# Antibody Fv variants against a DUF3717 domain-containing protein

Target, a DUF3717 domain-containing protein (residues unprefixed): MNQPDSSAPVPPDAVSIAEIEAAINVWRNRSPAPTGPDELLVLCAEARVLADVYGVMIVSCSTSVPRSSLTATQAAALLGART

Starting Fv (heavy chain H: and light chain L:, each numbered sequentially): VH: QVQLQESGPGLVKPSQTLSLTCSFSGFSLSTSGVAVGWIRQPSGKGLEWLAHISWDDDKYYNPSLKSRLTISKDTSKNQVSLKITSVTAADTAVYFCAHRNEDIDAFDYWGQGTLVTVSS VL: DIQMTQSTSSLSASVGDRVTITCRASQSVLFFLNWYQQKPGKAVKLLIYYIDYSFSGVPSRFSGSGSGTDYTLTISSLQQEDFATYFCQQTLASSLTFGQGTKLEIK

Backbone model:
Amino acid sequence: MNQPDSSAPVPPDAVSIAEIEAAINVWRNRSPAPTGPDELLVLCAEARVLADVYGVMIVSCSTSVPRSSLTATQAAALLGART
Amino acid sequence: QVQLQESGPGLVKPSQTLSLTCSFSGFSLSTSGVAVGWIRQPSGKGLEWLAHISWDDDKYYNPSLKSRLTISKDTSKNQVSLKITSVTAADTAVYFCAHRNEDIDAFDYWGQGTLVTVSS
Amino acid sequence: DIQMTQSTSSLSASVGDRVTITCRASQSVLFFLNWYQQKPGKAVKLLIYYIDYSFSGVPSRFSGSGSGTDYTLTISSLQQEDFATYFCQQTLASSLTFGQGTKLEIK
């Protein structure tokens, strides 16, 4: 399956794959860097729940999802990335 | 000090069920964020993920094989088991079990592997 | 499913060389990409997770890079113990997939 076209128009009540990707990257970038060789980077919960959405979209070749299809946690993670 | 060891039958006849056991030490499957998985490697070939089971009993299966796979755990015995039904020569491989750290999405410690040959 | 392709199955190099091993995903896996090392008769080792973070005990000569669909593992100065097969793996989709492996051999 080819990667979805993230530049396509998005219905007013939908979230584009590009918005989800941007939010995931915001949350990853907020994570503190590991401070030593024994410390691991733990992916935060917000990035994880959004990555679940992104992964399904990639496999199904979807460019957007309805906002109503997001769980409360996913919606909060998406909103929190803007702030 | 994380250690995992696979045990299996060595030789299995076609159409039978292959049963594998992973015995581990140095961690507990009751710990949040811990999972154990199975990966196999046919001779001279790459790695194929089969299944993993998490501390909270969520189970994940390779969809191309899901109808033939059953993964289970016995947390008190530090064991995870995999069954593969209706085996064929294509199931001949080295079978690895591995600790999965769900906080980093990686198989961070692996066993040495056990060879299973399917032969009539 | 997301397919992971390591187009080079075998690569020859000498001790001291800088080596790059490539991996391509059939679709974007963002940063959900790991590298593993396998030596004959030995347990597989995790080297790199989330593209470019080194796992515990991994020598600093190993580094990862990439984005979107194109990823690389770099060994900055090859050592005798680094001759092995290297696998990439995506962890974005719940159906986990590995690349076919790149065997690094002595020239």

Every structure described here, and every gain, loss or neutral effect, was a computational estimate rather than a measurement.

1. With the starting design as the parent sequence, the first variant carried L:Y50W in CDR-L2. L:Tyr50 had rested against the target's Leu43, with its backbone hydrogen bonded to Arg28. According to the model, the change likely diminished binding, and it was not kept. The variant could not be placed reliably on the target, so no new contacts could be read. The larger indole may have been hard to fit beside Leu43 without disturbing the backbone bond.

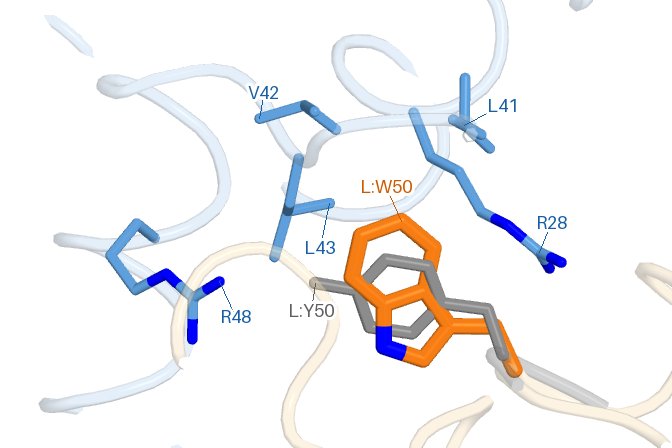
L:Y50W near Arg28, Leu41 and Leu43, with the old side chain in gray, the new one in orange and target residues in blue. Here and below, any dashes link polar atoms that lie close in one sampled model; the text counts only contacts that most of the models share.

2. This variant combined L:L30Y in CDR-L1 with L:Y49V in the framework. L:Leu30 had lain against the helical residues Glu21, Ile24 and Tyr54, while L:Tyr49 had contacted Leu40 and Leu41 and hydrogen bonded to the Leu41 backbone. The pair likely made the Fv a looser binder than the parent sequence in the prediction, and was dropped. The modelled complex was too uncertain to interpret. Valine has neither the reach nor the hydroxyl of tyrosine, and a ring at L:30 might have crowded the helices, but the two effects were not separated.

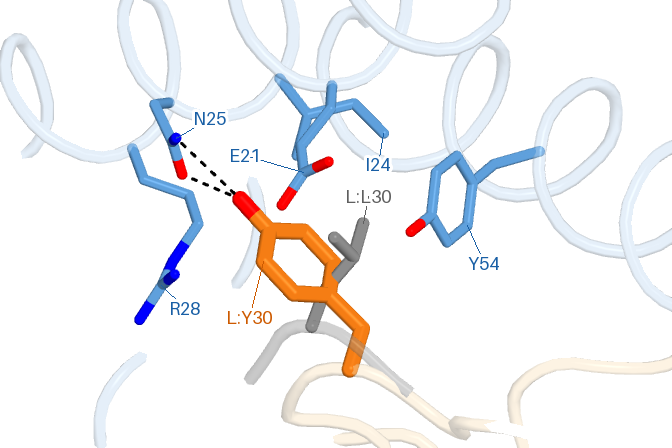
L:L30Y with target residues Glu21, Ile24 and Tyr54.

3. Next came H:D105I in CDR-H3 together with L:L92F in CDR-L3. H:Asp105 had formed a salt bridge with Arg48, and L:Leu92 had sat against Tyr54 and Gly55. With both changes, affinity was expected to fall sharply, and the parent sequence stood. No dependable binding geometry emerged. A glycine in a helix lets a partner come close to the backbone, and a rigid phenyl ring may have fitted that spot poorly. A branched isoleucine beside Arg48 could also have contributed, so neither change could be blamed alone.

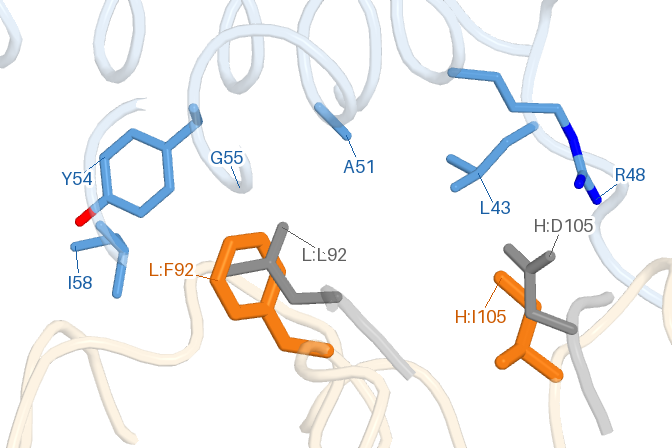
L:L92F and H:D105I with target residues Arg48, Ala51, Tyr54 and Gly55.

4. L:S56A removed a hydroxyl from CDR-L2, where the serine had only grazed the loop residues Pro37, Asp38 and Leu40. Relative to the parent sequence, the change left the predicted association about the same, and it was not adopted. Alanine stayed in marginal contact with Pro37 and Asp38. At this edge of the interface, the hydroxyl had probably been contributing little.

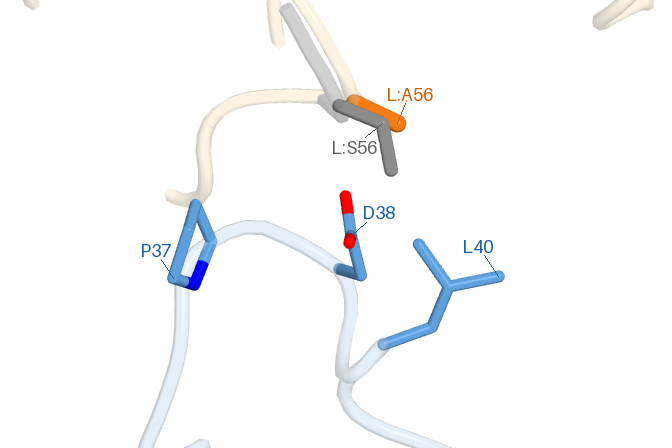
L:S56A beside target residues Pro37, Asp38 and Leu40.

5. L:F31Y added a hydroxyl to a CDR-L1 ring that had nestled among Ile24, Arg28 and Leu43. The model indicated that this likely reduced binding, and the phenylalanine stayed. Tyrosine hydrogen bonded to Asn25 and lay against Asn25 and Arg28, but it gave up Ile24 and Leu43. The main-chain hydrogen bond between H:Asp103 and Leu43 also disappeared. The hydroxyl appeared to have drawn the ring toward a polar partner, at the price of more valuable hydrophobic contact.

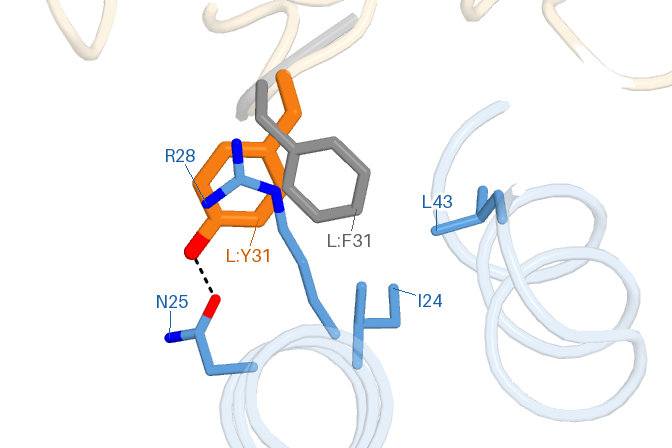
L:F31Y among target residues Ile24, Asn25, Arg28 and Leu43.

6. H:D105Y put an aromatic residue in place of the CDR-H3 aspartate that had paired with Arg48. As modelled, the Fv was neither a tighter nor a looser binder than the parent sequence, which was retained. Tyrosine made only glancing contact with Leu43, Arg48 and Ala51, and both the salt bridge and the main-chain bond from H:Asp103 to Leu43 were lost. Elsewhere, the L:Ser28 backbone gained a hydrogen bond to Tyr54, and L:Tyr50 reached Leu41. Either these gains offset the losses or the salt bridge had been worth little, as is common for ion pairs exposed to water.

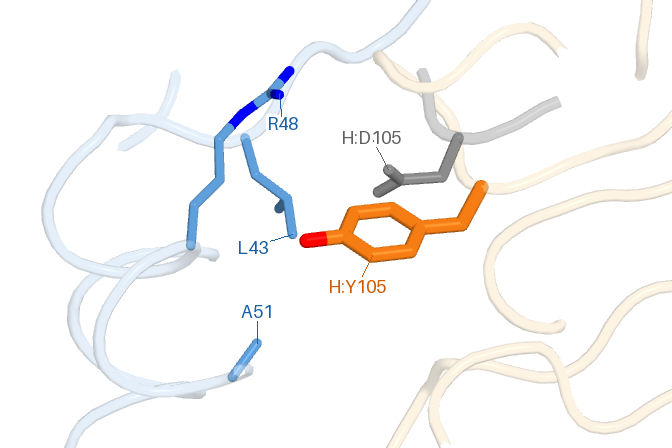
H:D105Y with target residues Leu43, Arg48 and Ala51.

7. L:Q27L replaced a CDR-L1 glutamine that had leaned on Ile58. With leucine there, affinity was expected to hold steady, and the change was not carried forward. The new side chain touched Asn2 as well as Ile58, but the framework residue L:Ile2 lost its own contact with Ile58. The variant seemed to have traded one contact for another with no net benefit.

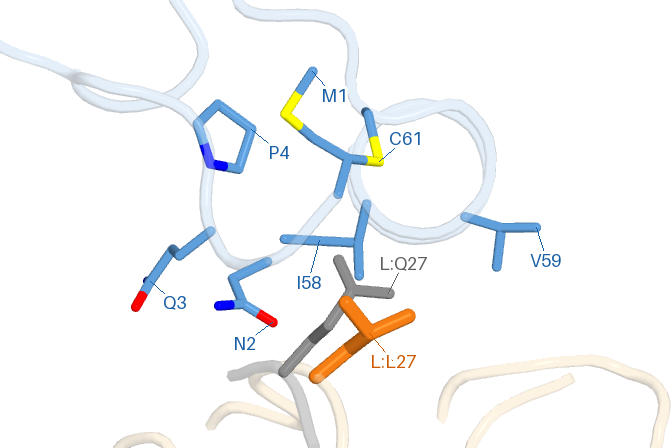
L:Q27L near target residues Asn2, Gln3, Ile58 and Val59.

8. L:A93I enlarged a CDR-L3 alanine that had scarcely reached Val59. Relative to the parent sequence, it strengthened the computed association, and this variant became the new parent sequence. Isoleucine settled against both Gly55 and Val59, and L:Tyr50 picked up contact with Leu41. Gly55 and Val59 lay about a helical turn apart, and the larger aliphatic group probably covered a nonpolar patch that the methyl of alanine had left open.

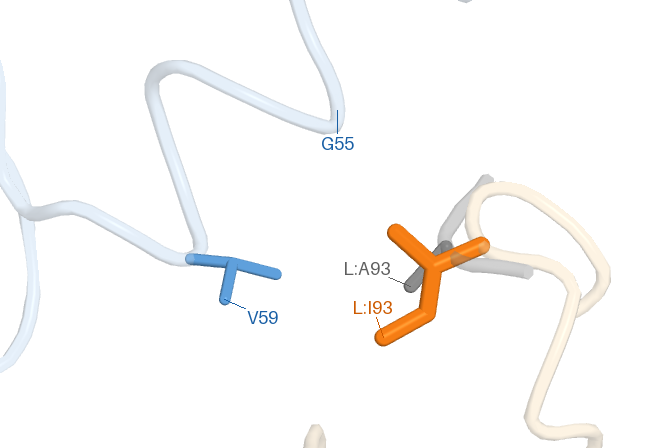
L:A93I beside target residues Gly55 and Val59.

9. H:D103L was made in CDR-H3, where the aspartate had contacted Val42 and hydrogen bonded through its backbone to Arg48. By the model's estimate, the change likely had no effect on binding, and it was left out. Leucine preserved both interactions and added a main-chain hydrogen bond with Leu43. Backbone bonds do not require a particular side chain, which may explain why the swap was tolerated in this parent sequence, where H:Asp105 still offered Arg48 a negative charge.

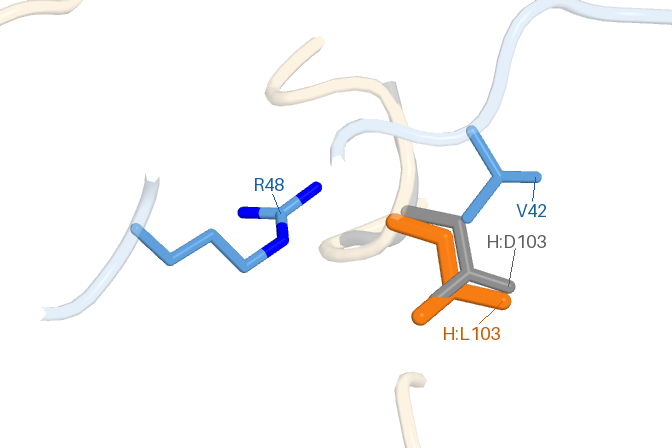
H:D103L with target residues Val42 and Arg48.

10. This variant paired H:D105M with L:I93V. H:Asp105 had held the salt bridge to Arg48, and L:Ile93 had covered Gly55 and Val59. Together the changes were predicted to make a tighter binder, and both entered the parent sequence. Methionine lay along Arg48, while valine kept the contacts of isoleucine. New contacts joined L:Gln27 to Gln3, L:Phe32 to Ile24 and L:Leu92 to Ala51. In exchange, the backbones of H:Glu102 and H:Asp103 lost their hydrogen bonds to Arg48, and L:Ser28 lost its bond to Tyr54. Better packing across the interface may have outweighed the polar losses, although the credit could not be assigned to either change.

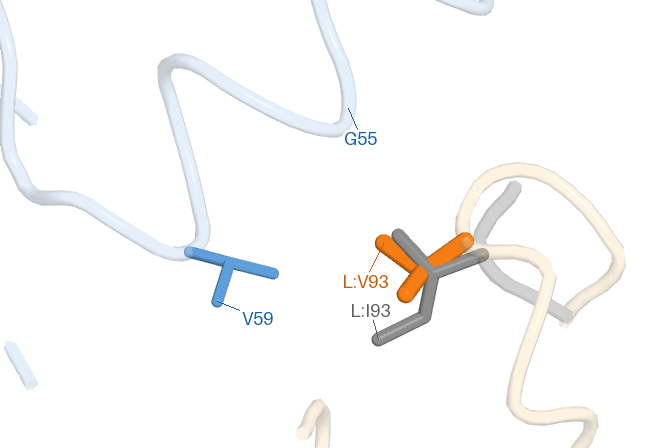
L:I93V beside target residues Gly55 and Val59.

11. H:E102G and H:D103L altered neighboring acidic residues in CDR-H3. H:Glu102 had only brushed Arg48, and H:Asp103 had rested on Val42. With the pair in place, affinity was expected to drop steeply, and neither change was kept. Glycine remained at the fringe of Arg48, while leucine held Val42 and made a main-chain bond with Leu43. L:Ser56 gained a hydrogen bond to Asp38, and L:Gln27 lost Gln3. These small shifts did not explain so large a decline. Possible causes were the removal of negative charge near Arg48 and the extra flexibility that glycine gives a loop.

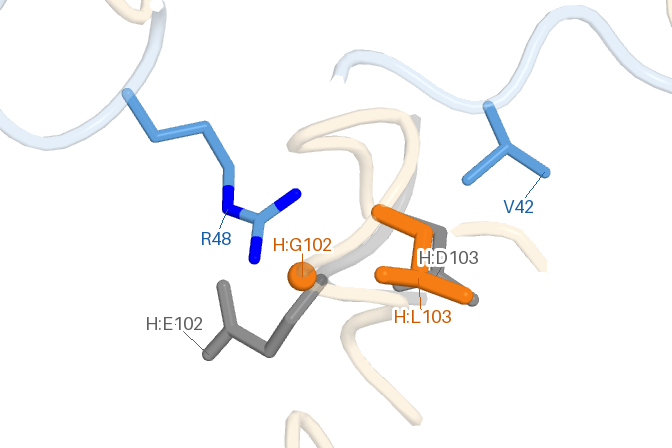
H:E102G and H:D103L with target residues Val42 and Arg48.

12. L:Y53T shortened a CDR-L2 side chain that had spanned the loop residues Pro34 and Leu41. Compared with the parent sequence, it greatly weakened the modelled association and was set aside. Threonine still met Leu41 but no longer reached Pro34. Again L:Ser56 bonded to Asp38 and L:Gln27 parted from Gln3. Aromatic rings stack well against proline, and the tyrosine had probably supported this stretch of target loop in a way that a small branched residue could not.

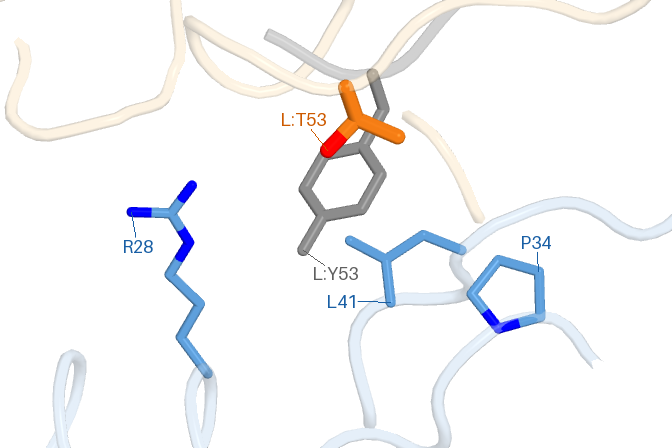
L:Y53T near target residues Arg28, Pro34 and Leu41.

13. H:D103L was tried alone again, now in the parent sequence containing H:Met105 and L:Val93, where the aspartate had contacted only Val42. The model suggested that it likely diminished binding, so the aspartate remained. Leucine touched Val42 as well, and the contacts therefore gave no explanation. One reading of the contrast with variant 9 was that, with H:Asp105 gone, the charge at H:103 had become more important near Arg48. The decline was smaller than in variant 11, which implied that H:E102G had added a cost there.

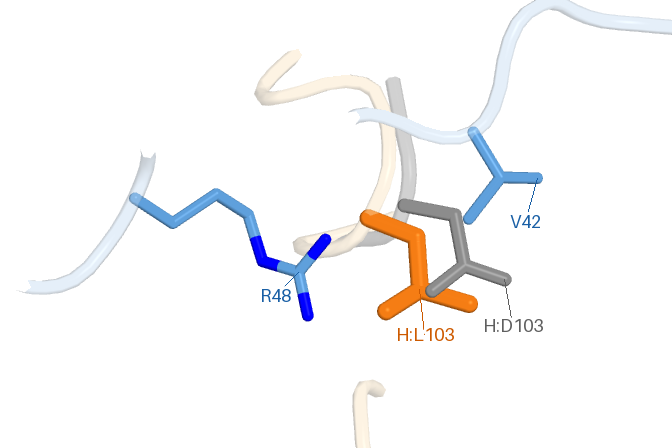
H:D103L beside target residues Val42 and Arg48.

14. L:I51L changed a CDR-L2 residue that had made no consistent contact with the target. In the prediction, it likely made the Fv a tighter binder than the parent sequence, and it was carried forward. Leucine itself only skimmed Arg28. However, L:Tyr53 came to rest against Arg28 and the L:Ser28 backbone bonded to Tyr54, while L:Phe32 lost Ile24. The benefit was probably indirect: moving the side-chain branch away from the backbone may have let CDR-L2 settle more closely around Arg28.

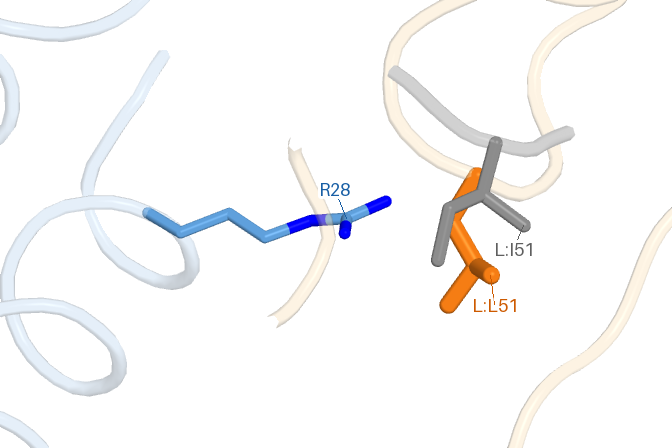
L:I51L with target residue Arg28.

15. L:Y50F and L:F55Y removed a hydroxyl from one CDR-L2 ring and added one to another. L:Tyr50 had contacted Leu41 and Leu43, with a backbone bond to Arg28, and L:Phe55 had lain against Leu40. Affinity was expected to fall with these changes, and the parent sequence was kept. Both new rings reproduced the old contacts, while L:Ser56 gained a bond to Asp38 and L:Tyr53 slipped off Arg28. That last loss may have mattered, but contacts at the changed positions did not account for the result, and neither change was tested alone.

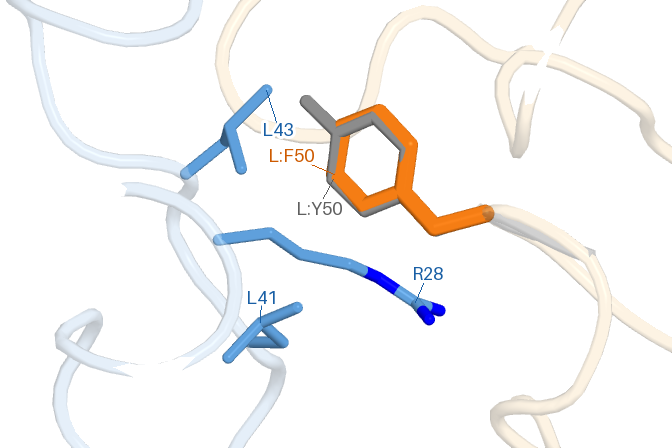
L:Y50F with target residues Arg28, Leu41 and Leu43.

16. L:D52L replaced a CDR-L2 aspartate that had formed a salt bridge with Arg28. Relative to the parent sequence, the change weakened the predicted association and was not retained. Leucine found no lasting contact with the target, and Arg28 also lost its bond to the L:Tyr50 backbone and its contact with L:Tyr53. The carboxylate had probably held the flexible arginine where the neighboring residues could engage it, something a nonpolar side chain of similar size could not do.

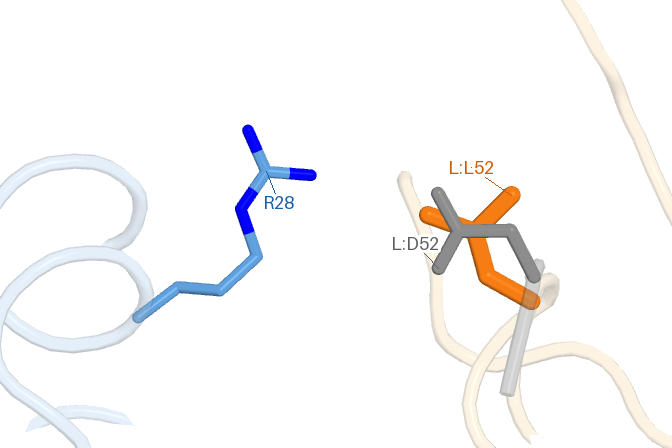
L:D52L beside target residue Arg28.

17. L:F32L exchanged a CDR-L1 ring that had bridged Leu43 and Ala51 for a smaller aliphatic group. From the model's assessment, this likely lessened binding, and the phenylalanine was kept. Leucine lost Leu43 and made only faint contact with Ala51, and L:Tyr53 again separated from Arg28. Hydrophobic character alone seemed insufficient here, with the length and flat face of the ring needed to fill the space between loop and helix.

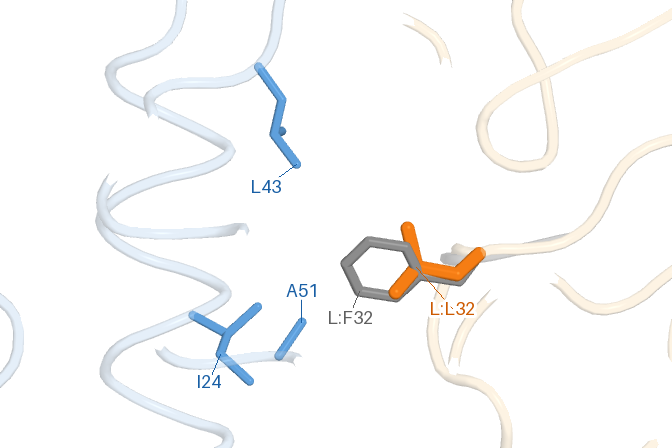
L:F32L among target residues Ile24, Leu43 and Ala51.

The best design overall was variant 14, which differed from the start by H:D105M, L:I51L and L:A93V. It was predicted to bind far better than the starting design, and its interface was modelled with confidence.

Final sequence: VH: QVQLQESGPGLVKPSQTLSLTCSFSGFSLSTSGVAVGWIRQPSGKGLEWLAHISWDDDKYYNPSLKSRLTISKDTSKNQVSLKITSVTAADTAVYFCAHRNEDIMAFDYWGQGTLVTVSS VL: DIQMTQSTSSLSASVGDRVTITCRASQSVLFFLNWYQQKPGKAVKLLIYYLDYSFSGVPSRFSGSGSGTDYTLTISSLQQEDFATYFCQQTLVSSLTFGQGTKLEIK

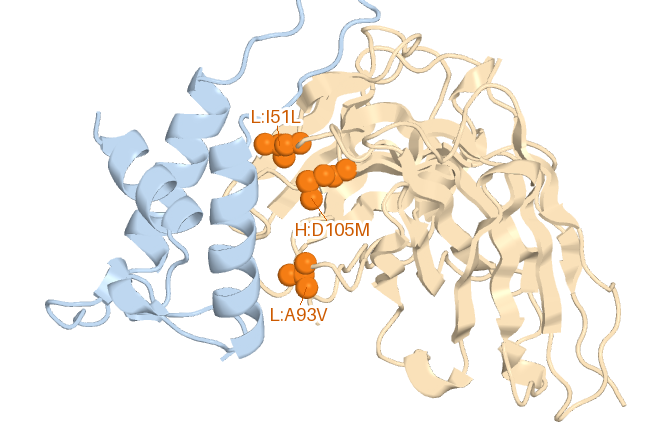
The whole final complex, with the target in pale blue, the binder in pale orange and the side chains that differ from the start as orange spheres.

The predictions favored a largely hydrophobic interface carried by the light chain. Aromatic residues covered the target's loop, with L:Tyr49, L:Tyr50, L:Tyr53 and L:Phe55 over Pro34, Leu40, Leu41 and Leu43, while L:Phe31 and L:Phe32 linked Leu43 to the helical surface. Aliphatic side chains suited the helices: leucine at L:30 and L:92 around Tyr54, and valine or isoleucine at L:93 against Val59.

The two target arginines appeared to want different partners. At Arg28, the predictions favored an aspartate at L:52, supported by the L:Tyr50 backbone, the L:Tyr53 ring and leucine at L:51. At Arg48, they favored some negative charge nearby in CDR-H3, though not necessarily at H:105, which accepted tyrosine or, alongside L:I93V, methionine. In the final model H:Asp103 supplied that salt bridge and touched Val42, with H:Ile104 against Leu40.

The predictions argued against shrinking the rings at L:32 and L:53, adding a hydroxyl at L:31, placing tryptophan at L:50, removing the charge at L:52, or stripping further acidic residues from H:102 and H:103 once H:Asp105 was gone. The pairs L:L30Y with L:Y49V, H:D105I with L:L92F, and L:Y50F with L:F55Y were also disfavored, although the part played by each member remained unresolved.